# Nanobody substitutions against a cupin domain protein

The target is an (S)-ureidoglycine aminohydrolase cupin domain-containing protein from Alphaproteobacteria.

Target sequence: MLNYKPGDDVGPLEKWPFDNPDSAYQIKEGDPKASGRTDVGGPGNATRVGIWRCTKGVFECTEQGDELMTILSGRCRLVDLTTGKVSDLETGDSLFVSDGSRVTWHIYEDVTKVFFGHKPDLF

Starting nanobody, numbered sequentially rather than by an antibody scheme: EVQLVESGGGLVQPGGSLTLSCAASGFTFSSFDMAWYRQAPGKKRELVAYIYPSGTTDYMKSVKGRFTISRDNAKNSVYLQMNSLRAEDTAVYYCAAFDYLEPKDYWGQGTLVTVSS

This is the structural model for those sequences.
């Protein structure tokens, strides 16, 4: 079993750049930088579990797979661009997003989240 | 004091056009995302159009190609040009402002748009 506690050191993370030409991610304001680590599953699997971190800024993305996330530190807002729902998140808050959701992320304080993703046609 | 004041609502026939305006005061307009939301009777409030400080935009699927959001940072104003109006566009339209640096948001009182023959 894996334990993800707010306030714990998450350990080393790898850069996960936004600037891939095939990326669904688009920076809108500032210069946010993302990093992460996959702890279970990931590429070639229907599930993934890991840590994601992102610095201040605003970016738009299309979610790949269903995802349940819990904020371990920081403050952010997601705006669902399909419905207009606004979700403000801080430490301890969880959010579920469906595969294919278009969202805008506002990172107000550097965010660390734990995520569980599910994609039947594999990551 | 922060204010968002919508105007330009009214009665229009199907296929017609309206321009909504939102005048903003009491905050640094150029640092806020601006949006139009709408709420029809008995429905949840929904996003119509979104515009970033940079001027890039996003639209709900049902209005894309018919509605255009724009902003004028010199006039502290955001606009919604609504073309090819349909009965399902009938709603109270709200202007909203979201700070990209802090979880601040402000809302106007709304302006009614009625699309009816």
């Amino acid at each position: 079993m894996l334990n993800y506690k707010p306030g714990d050191d998450v350990g080393p993370l790898e850069k996960w750049p936004f600037d891939n030409p095939d990326s669904a991610y688009q920076i809108k304001e500032g210069d946010p930088k993302a990093s992460g680590r996959t702890d279970v599953g990931g590429p070639g699997n229907a599930t993934r579990v890991g840590i994601w971190r992102c610095t201040k800024g605003v970016f738009e993305c299309t979610e790949q797979g269903d995802e349940l996330m819990t904020i371990l530190s920081g403050r952010c807002r997601l705006v669902d661009l399909t419905t207009g729902k606004v979700s403000d998140l801080e430490t301890g808050d969880s959010l579920f997003v469906s595969d294919g959701s278009r969202v805008t992320w506002h990172i107000y304080e550097d965010v660390t989240k734990v995520f569980f993703g599910h994609k039947p046609d594999l990551f | 004091e922060v204010q968002l004041v919508e105007s330009g609502g009214g009665l229009v026939q199907p296929g017609g056009s309206l321009t909504l305006s939102c005048a903003a005061s009491g905050f640094t307009f150029s640092s806020f995302d601006m949006a139009w939301y709408r709420q029809a009777p008995g429905k949840k409030r929904e996003l119509v159009a979104y515009i970033y400080p940079s001027g890039t935009t996003d639209y709900m699927k049902s209005v894309k190609g018919r509605f255009t959001i724009s902003r004028d940072n010199a006039k502290n104003s955001v606009y919604l040009q609504m073309n090819s109006l349909r009965a399902e566009d009938t709603a109270v339209y709200y202007c909203a402002a979201f700070d990209y640096l802090e979880p601040k948001d402000y809302w106007g009182q709304g302006t009614l748009v009625t699309v009816s023959s």

Every structure and binding outcome here is a prediction from a modelled interface, not a measurement.

## P103A

Does P103A strengthen the nanobody's binding to the target?

Prediction: No, binding gets weaker. In the binder's CDR3, P103 rests against target R75 and Y108. The alanine mutant cannot be placed reliably, perhaps because it lacks proline's contact surface or stiffness. The starting sequence remains the working design.

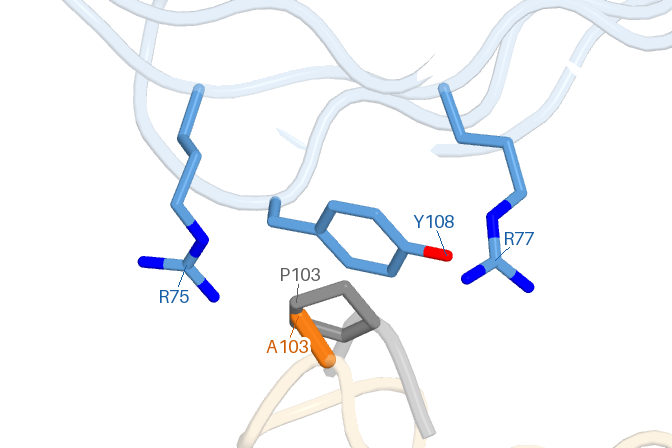
P103A near target R75, R77 and Y108, with the old side chain gray, the new one orange and target residues blue. These views use one predicted model apiece and draw its polar contacts as dashes; some don't hold up in repeat predictions, and the text doesn't count them.

## Y52L and S54H

Would the binder bind better or worse after Y52L and S54H?

Prediction: Far worse. In CDR2, Y52 lies against target K28, V58 and T104 and hydrogen-bonds to E60 and T104, while binder S54 has a backbone hydrogen bond with target E29. The mutant has no dependable pose, and either substitution could be responsible.

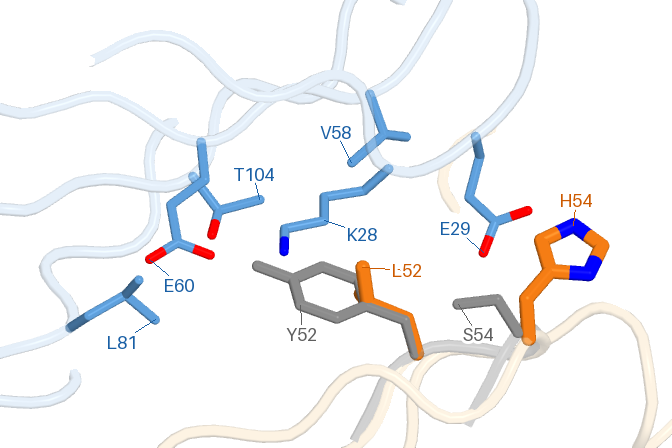
Y52L and S54H overlaid on the earlier pose, near target K28, E29, E60 and T104.

## E102K

Does E102K strengthen the binder's hold on the target?

Prediction: No, binding gets much weaker. E102 in CDR3 only grazes target Y108, so its contacts do not explain why the mutant's placement becomes uncertain. Reversing the charge near target R75 may introduce repulsion.

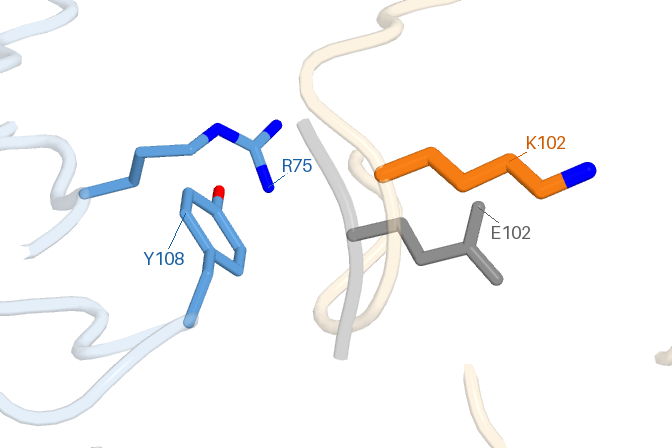
E102K overlaid on the earlier pose, near target R75 and Y108.

## Y52H and P103I

Is binding gained or reduced with Y52H and P103I?

Prediction: Reduced. Histidine may be too short to reproduce tyrosine's hydrogen bonds to target E60 and T104, and isoleucine replaces the proline ring beside target R75 and Y108. Without a trustworthy pose, both explanations are tentative.

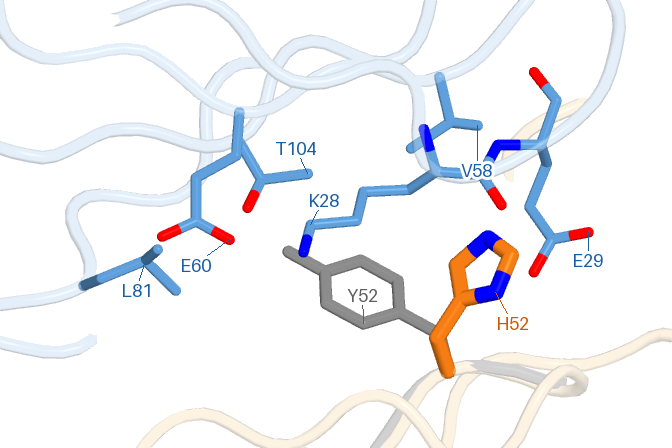
Y52H overlaid on the earlier pose, near target K28, V58, E60 and T104.

## D58H and D105Y

Do D58H and D105Y strengthen binding to the target?

Prediction: No, binding gets weaker. D58 in CDR2 forms a salt bridge with target R102, as D105 in CDR3 does with target R77. Losing both charges probably outweighs any relief of repulsion between binder D58 and target E60, though the mutant's position is unresolved.

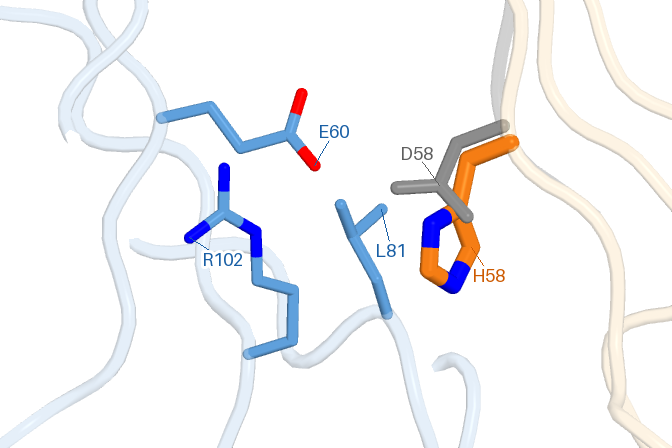
D58H with target E60, L81 and R102.

## T56D

Would the binder bind better or worse after T56D?

Prediction: Better. T56 in CDR2 hardly reaches target K28, whereas aspartate forms a salt bridge with it. That pairing appears to outweigh several costs: binder Y52 leaves target V58, binder S54 loses its bond to target E29, and binder D33 now sits near that same acidic residue. This mutant becomes the working design.

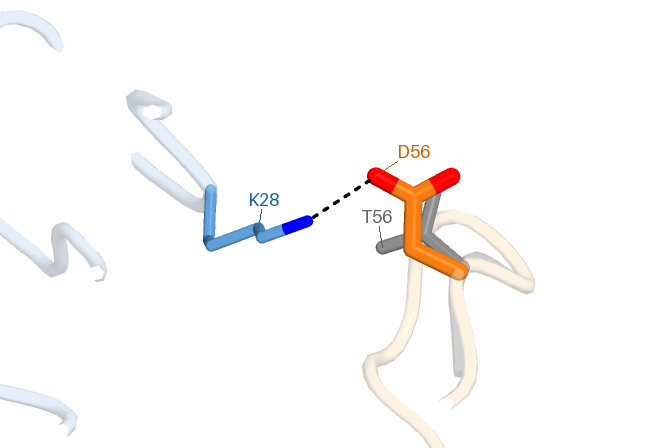
T56D with target K28.

## Y52F and L101I

Do Y52F and L101I strengthen how the binder holds onto the target?

Prediction: No, binding gets weaker. Phenylalanine keeps the ring against target K28 and T104 but loses the hydrogen bonds to E60 and T104. CDR3 position 101 makes only glancing contact before and after, so the missing hydroxyl is the likelier cause, although this pair does not isolate it.

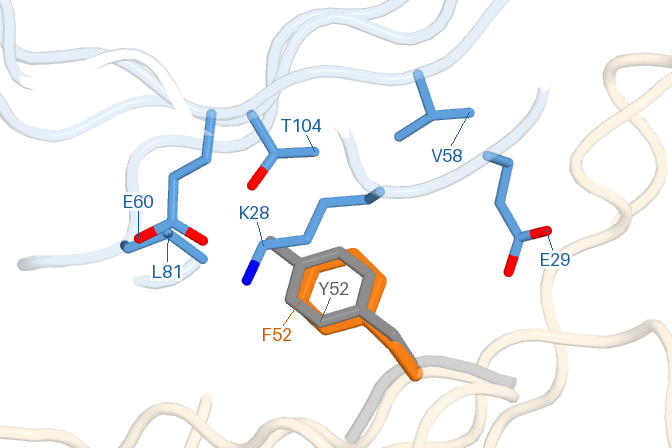
Y52F with target K28, E60 and T104.

## D56A and F98W

Is binding gained or reduced with D56A and F98W?

Prediction: Reduced. Alanine gives up the salt bridge to target K28. In CDR3, F98 leans on target V86, but the larger tryptophan finds no lasting partner. Binder D33 also loses its hydrogen bond to target H106. Any of these losses could contribute.

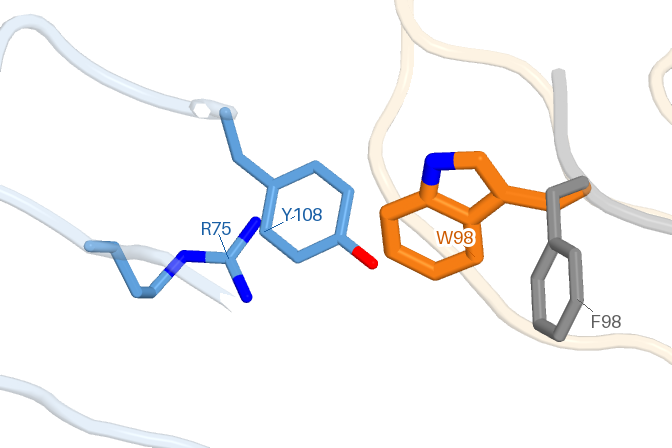
F98W near target R75 and Y108, with the old binder overlaid on the new pose.

## D99Q and L101Y

Do D99Q and L101Y strengthen binding to the target?

Prediction: No, binding stays about the same. In CDR3, position 99 loses a backbone hydrogen bond with target Y108, and the new tyrosine at 101 merely brushes that residue. Target E29 loses both its packing with binder P53 and its unfavorable closeness to binder D33, so small effects may cancel. Neither substitution is kept.

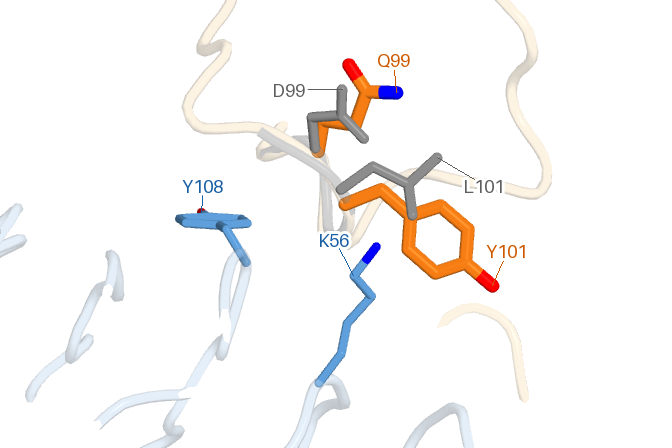
D99Q and L101Y with target K56 and Y108.

## Y59M and P103A

Would the binder bind better or worse after Y59M and P103A?

Prediction: Better. In CDR2, M59 skims target L81, where Y59 has no stable contact. Binder A103 stays against target Y108 but leaves R75, and the pose shifts. Framework E46 and L47 make new contacts with target G84, replacing those of binder Y37, and L47 also meets target V79. Binder D33 loses its bond to target H106.

P103A alone is predicted to weaken the starting design, so its effect may depend on the surrounding sequence and pose. Both substitutions enter the working design, and neither can take sole credit.

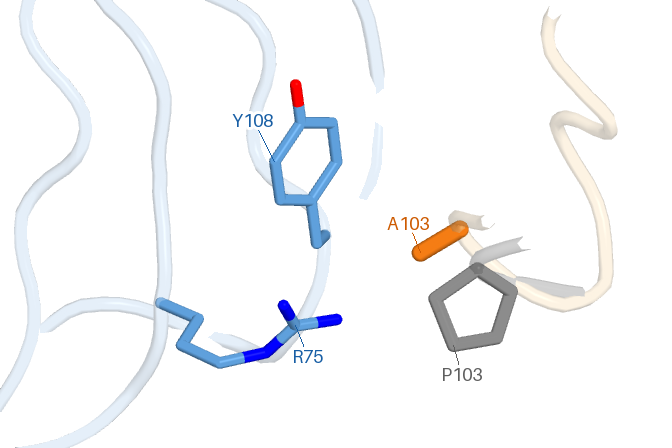
P103A near target R75 and Y108, with the old binder overlaid on the new pose.

## Y52K and D105F

Do Y52K and D105F strengthen the binder's hold?

Prediction: No, binding gets much weaker. Binder Y52 now nestles against target K28, E29 and V58. Lysine would put a positive charge beside K28, while phenylalanine cannot keep the salt bridge to target R77. Both are plausible costs, but no reliable pose emerges.

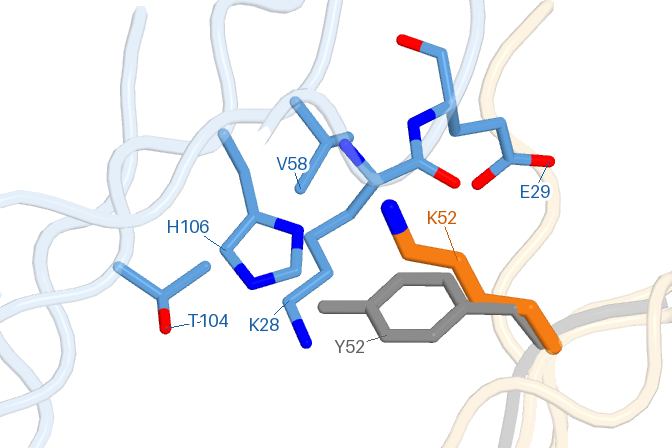
Y52K overlaid on the earlier pose, near target K28, E29 and V58.

## Y50D

Is binding gained or reduced with Y50D?

Prediction: Greatly reduced. Y50 in CDR2 presses against target H106, which the short aspartate scarcely reaches. Packing is also lost between binder Y52, D56 and M60 and target E29, K28 and T83, respectively. Despite new contacts with target L81 and V86, the site appears to need the aromatic ring's bulk.

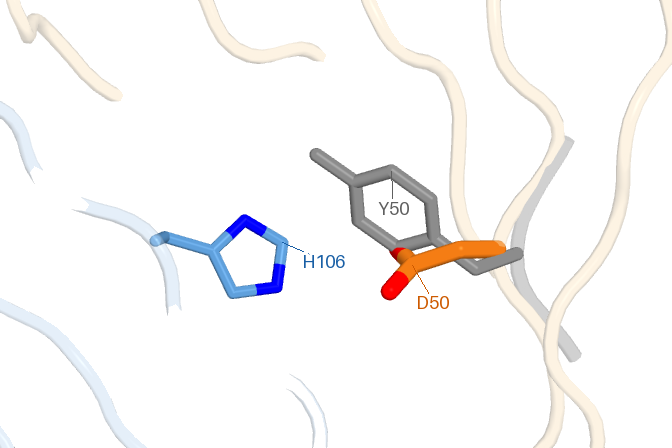
Y50D with target H106.

## Y100H

Does Y100H strengthen binding to the target?

Prediction: No, binding gets far weaker. Y100 in CDR3 spreads across target E29, K56, G57 and V58 and has a backbone hydrogen bond with K56. Histidine retains only E29, adding a hydrogen bond there. That bond seems a poor exchange for broad coverage.

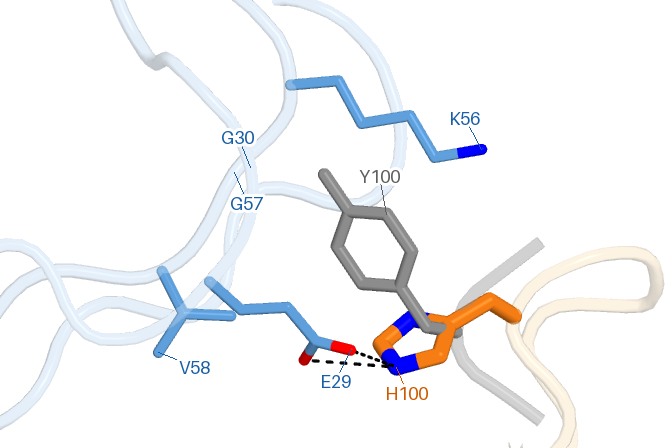
Y100H with target E29, G30, K56, G57 and V58.

## D33P and Y52R

Would the binder bind better or worse after D33P and Y52R?

Prediction: Much worse. Proline removes a negative charge near target E29 but may distort CDR1. Arginine replaces an aromatic ring with a positive group near target K28. The mutant has no convincing placement, and the two effects cannot be separated.

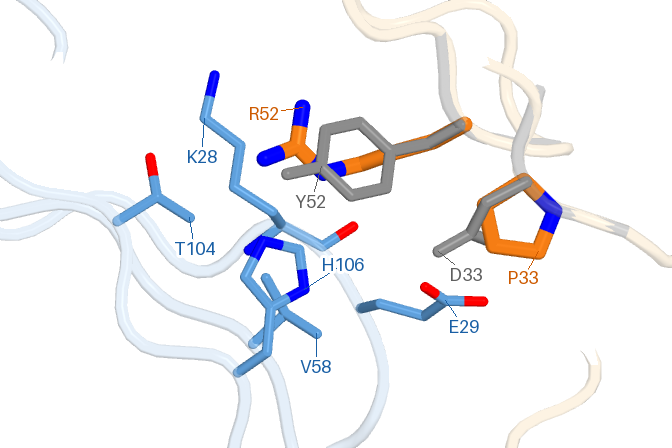
D33P and Y52R overlaid on the earlier pose, near target K28, E29, V58 and H106.

## M59Y and L101E

Do M59Y and L101E strengthen how the binder holds onto the target?

Prediction: Yes, they strengthen binding. The contacts do not show why: binder position 59 still skims target L81, and position 101 keeps its backbone hydrogen bond with target K56. Glutamate may be attracted to that lysine, but no salt bridge appears, and the restored tyrosine could also matter. Both join the working design.

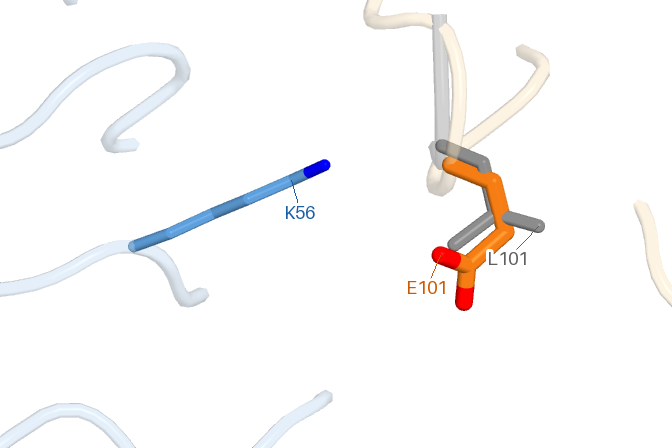
L101E with target K56.

## D58Q and Y100K

Is binding gained or reduced with D58Q and Y100K?

Prediction: Sharply reduced. Glutamine gains hydrogen bonds to target E60 and T104, but target K28 loses its salt bridges with binder positions 56 and 58. The new lysine pairs with target E29 while abandoning K56, G57 and V58, and binder E101 loses its bond to target K56. The new polar contacts apparently cannot repay these losses.

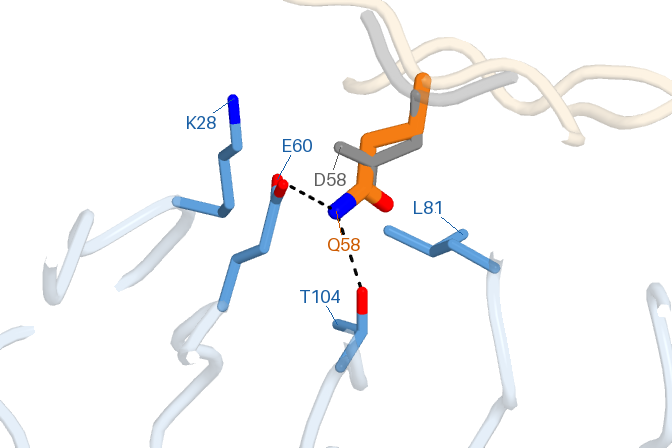
D58Q with target K28, E60, L81 and T104.

## A103G

Does A103G strengthen binding to the target?

Prediction: No, binding stays about the same. Glycine trades alanine's packing against target Y108 for a backbone hydrogen bond with target R75, seemingly an even exchange. The working design keeps alanine.

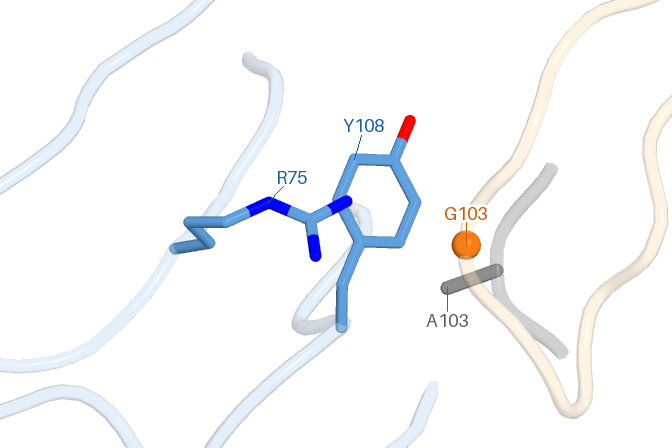
A103G with target R75 and Y108.

## Y50T and Y52R

Would the binder bind better or worse after Y50T and Y52R?

Prediction: Far worse. CDR2 loses both the ring against target H106 and the ring against target K28, E29 and V58. The mutant's pose is uncertain, but the outcome agrees with the other replacements of these tyrosines.

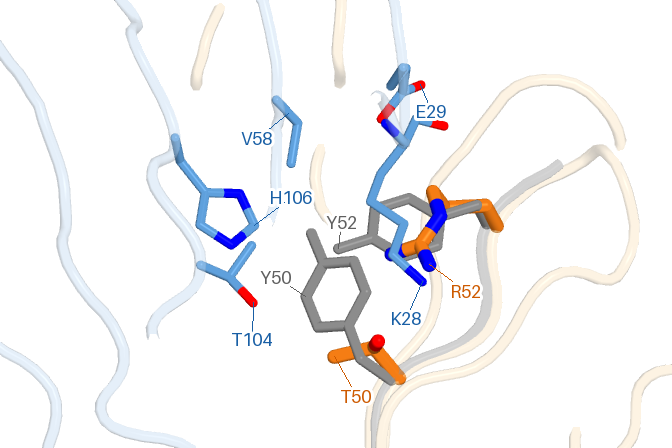
Y50T and Y52R overlaid on the earlier pose, near target K28, E29, V58 and H106.

## What the predictions favor

The best design carries T56D, L101E and P103A. It is predicted to bind far better than the start, and its interface is modelled with confidence.

Its sequence: EVQLVESGGGLVQPGGSLTLSCAASGFTFSSFDMAWYRQAPGKKRELVAYIYPSGDTDYMKSVKGRFTISRDNAKNSVYLQMNSLRAEDTAVYYCAAFDYEEAKDYWGQGTLVTVSS

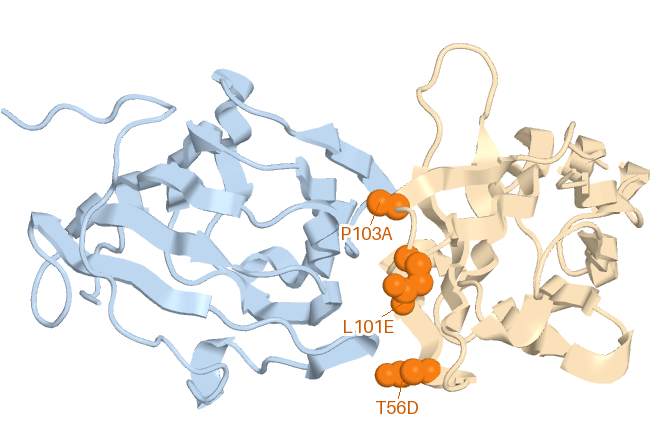
The whole final complex, with the target pale blue, the binder pale orange and side chains that differ from the start as orange spheres.

The predictions favor tyrosines at binder positions 50, 52 and 100, covering target H106 and the surface around K28, E29 and V58. Single substitutions support Y50 and Y100, while the evidence for Y52 comes only from pairs. Framework E46, L47, M60 and K61 extend the interface over the target's V79 to G84 stretch.

Around these rings, the predictions favor acidic side chains facing the target's basic ones: binder D56 and D58 at target K28, binder D105 at target R77 and, less certainly, binder E101 near target K56. In the final pose, binder position 103 accepts alanine or glycine.

They disfavor lysine at binder position 102, removal of the salt-bridging aspartates, and smaller or charged replacements for the central tyrosines, even when those add a hydrogen bond or salt bridge.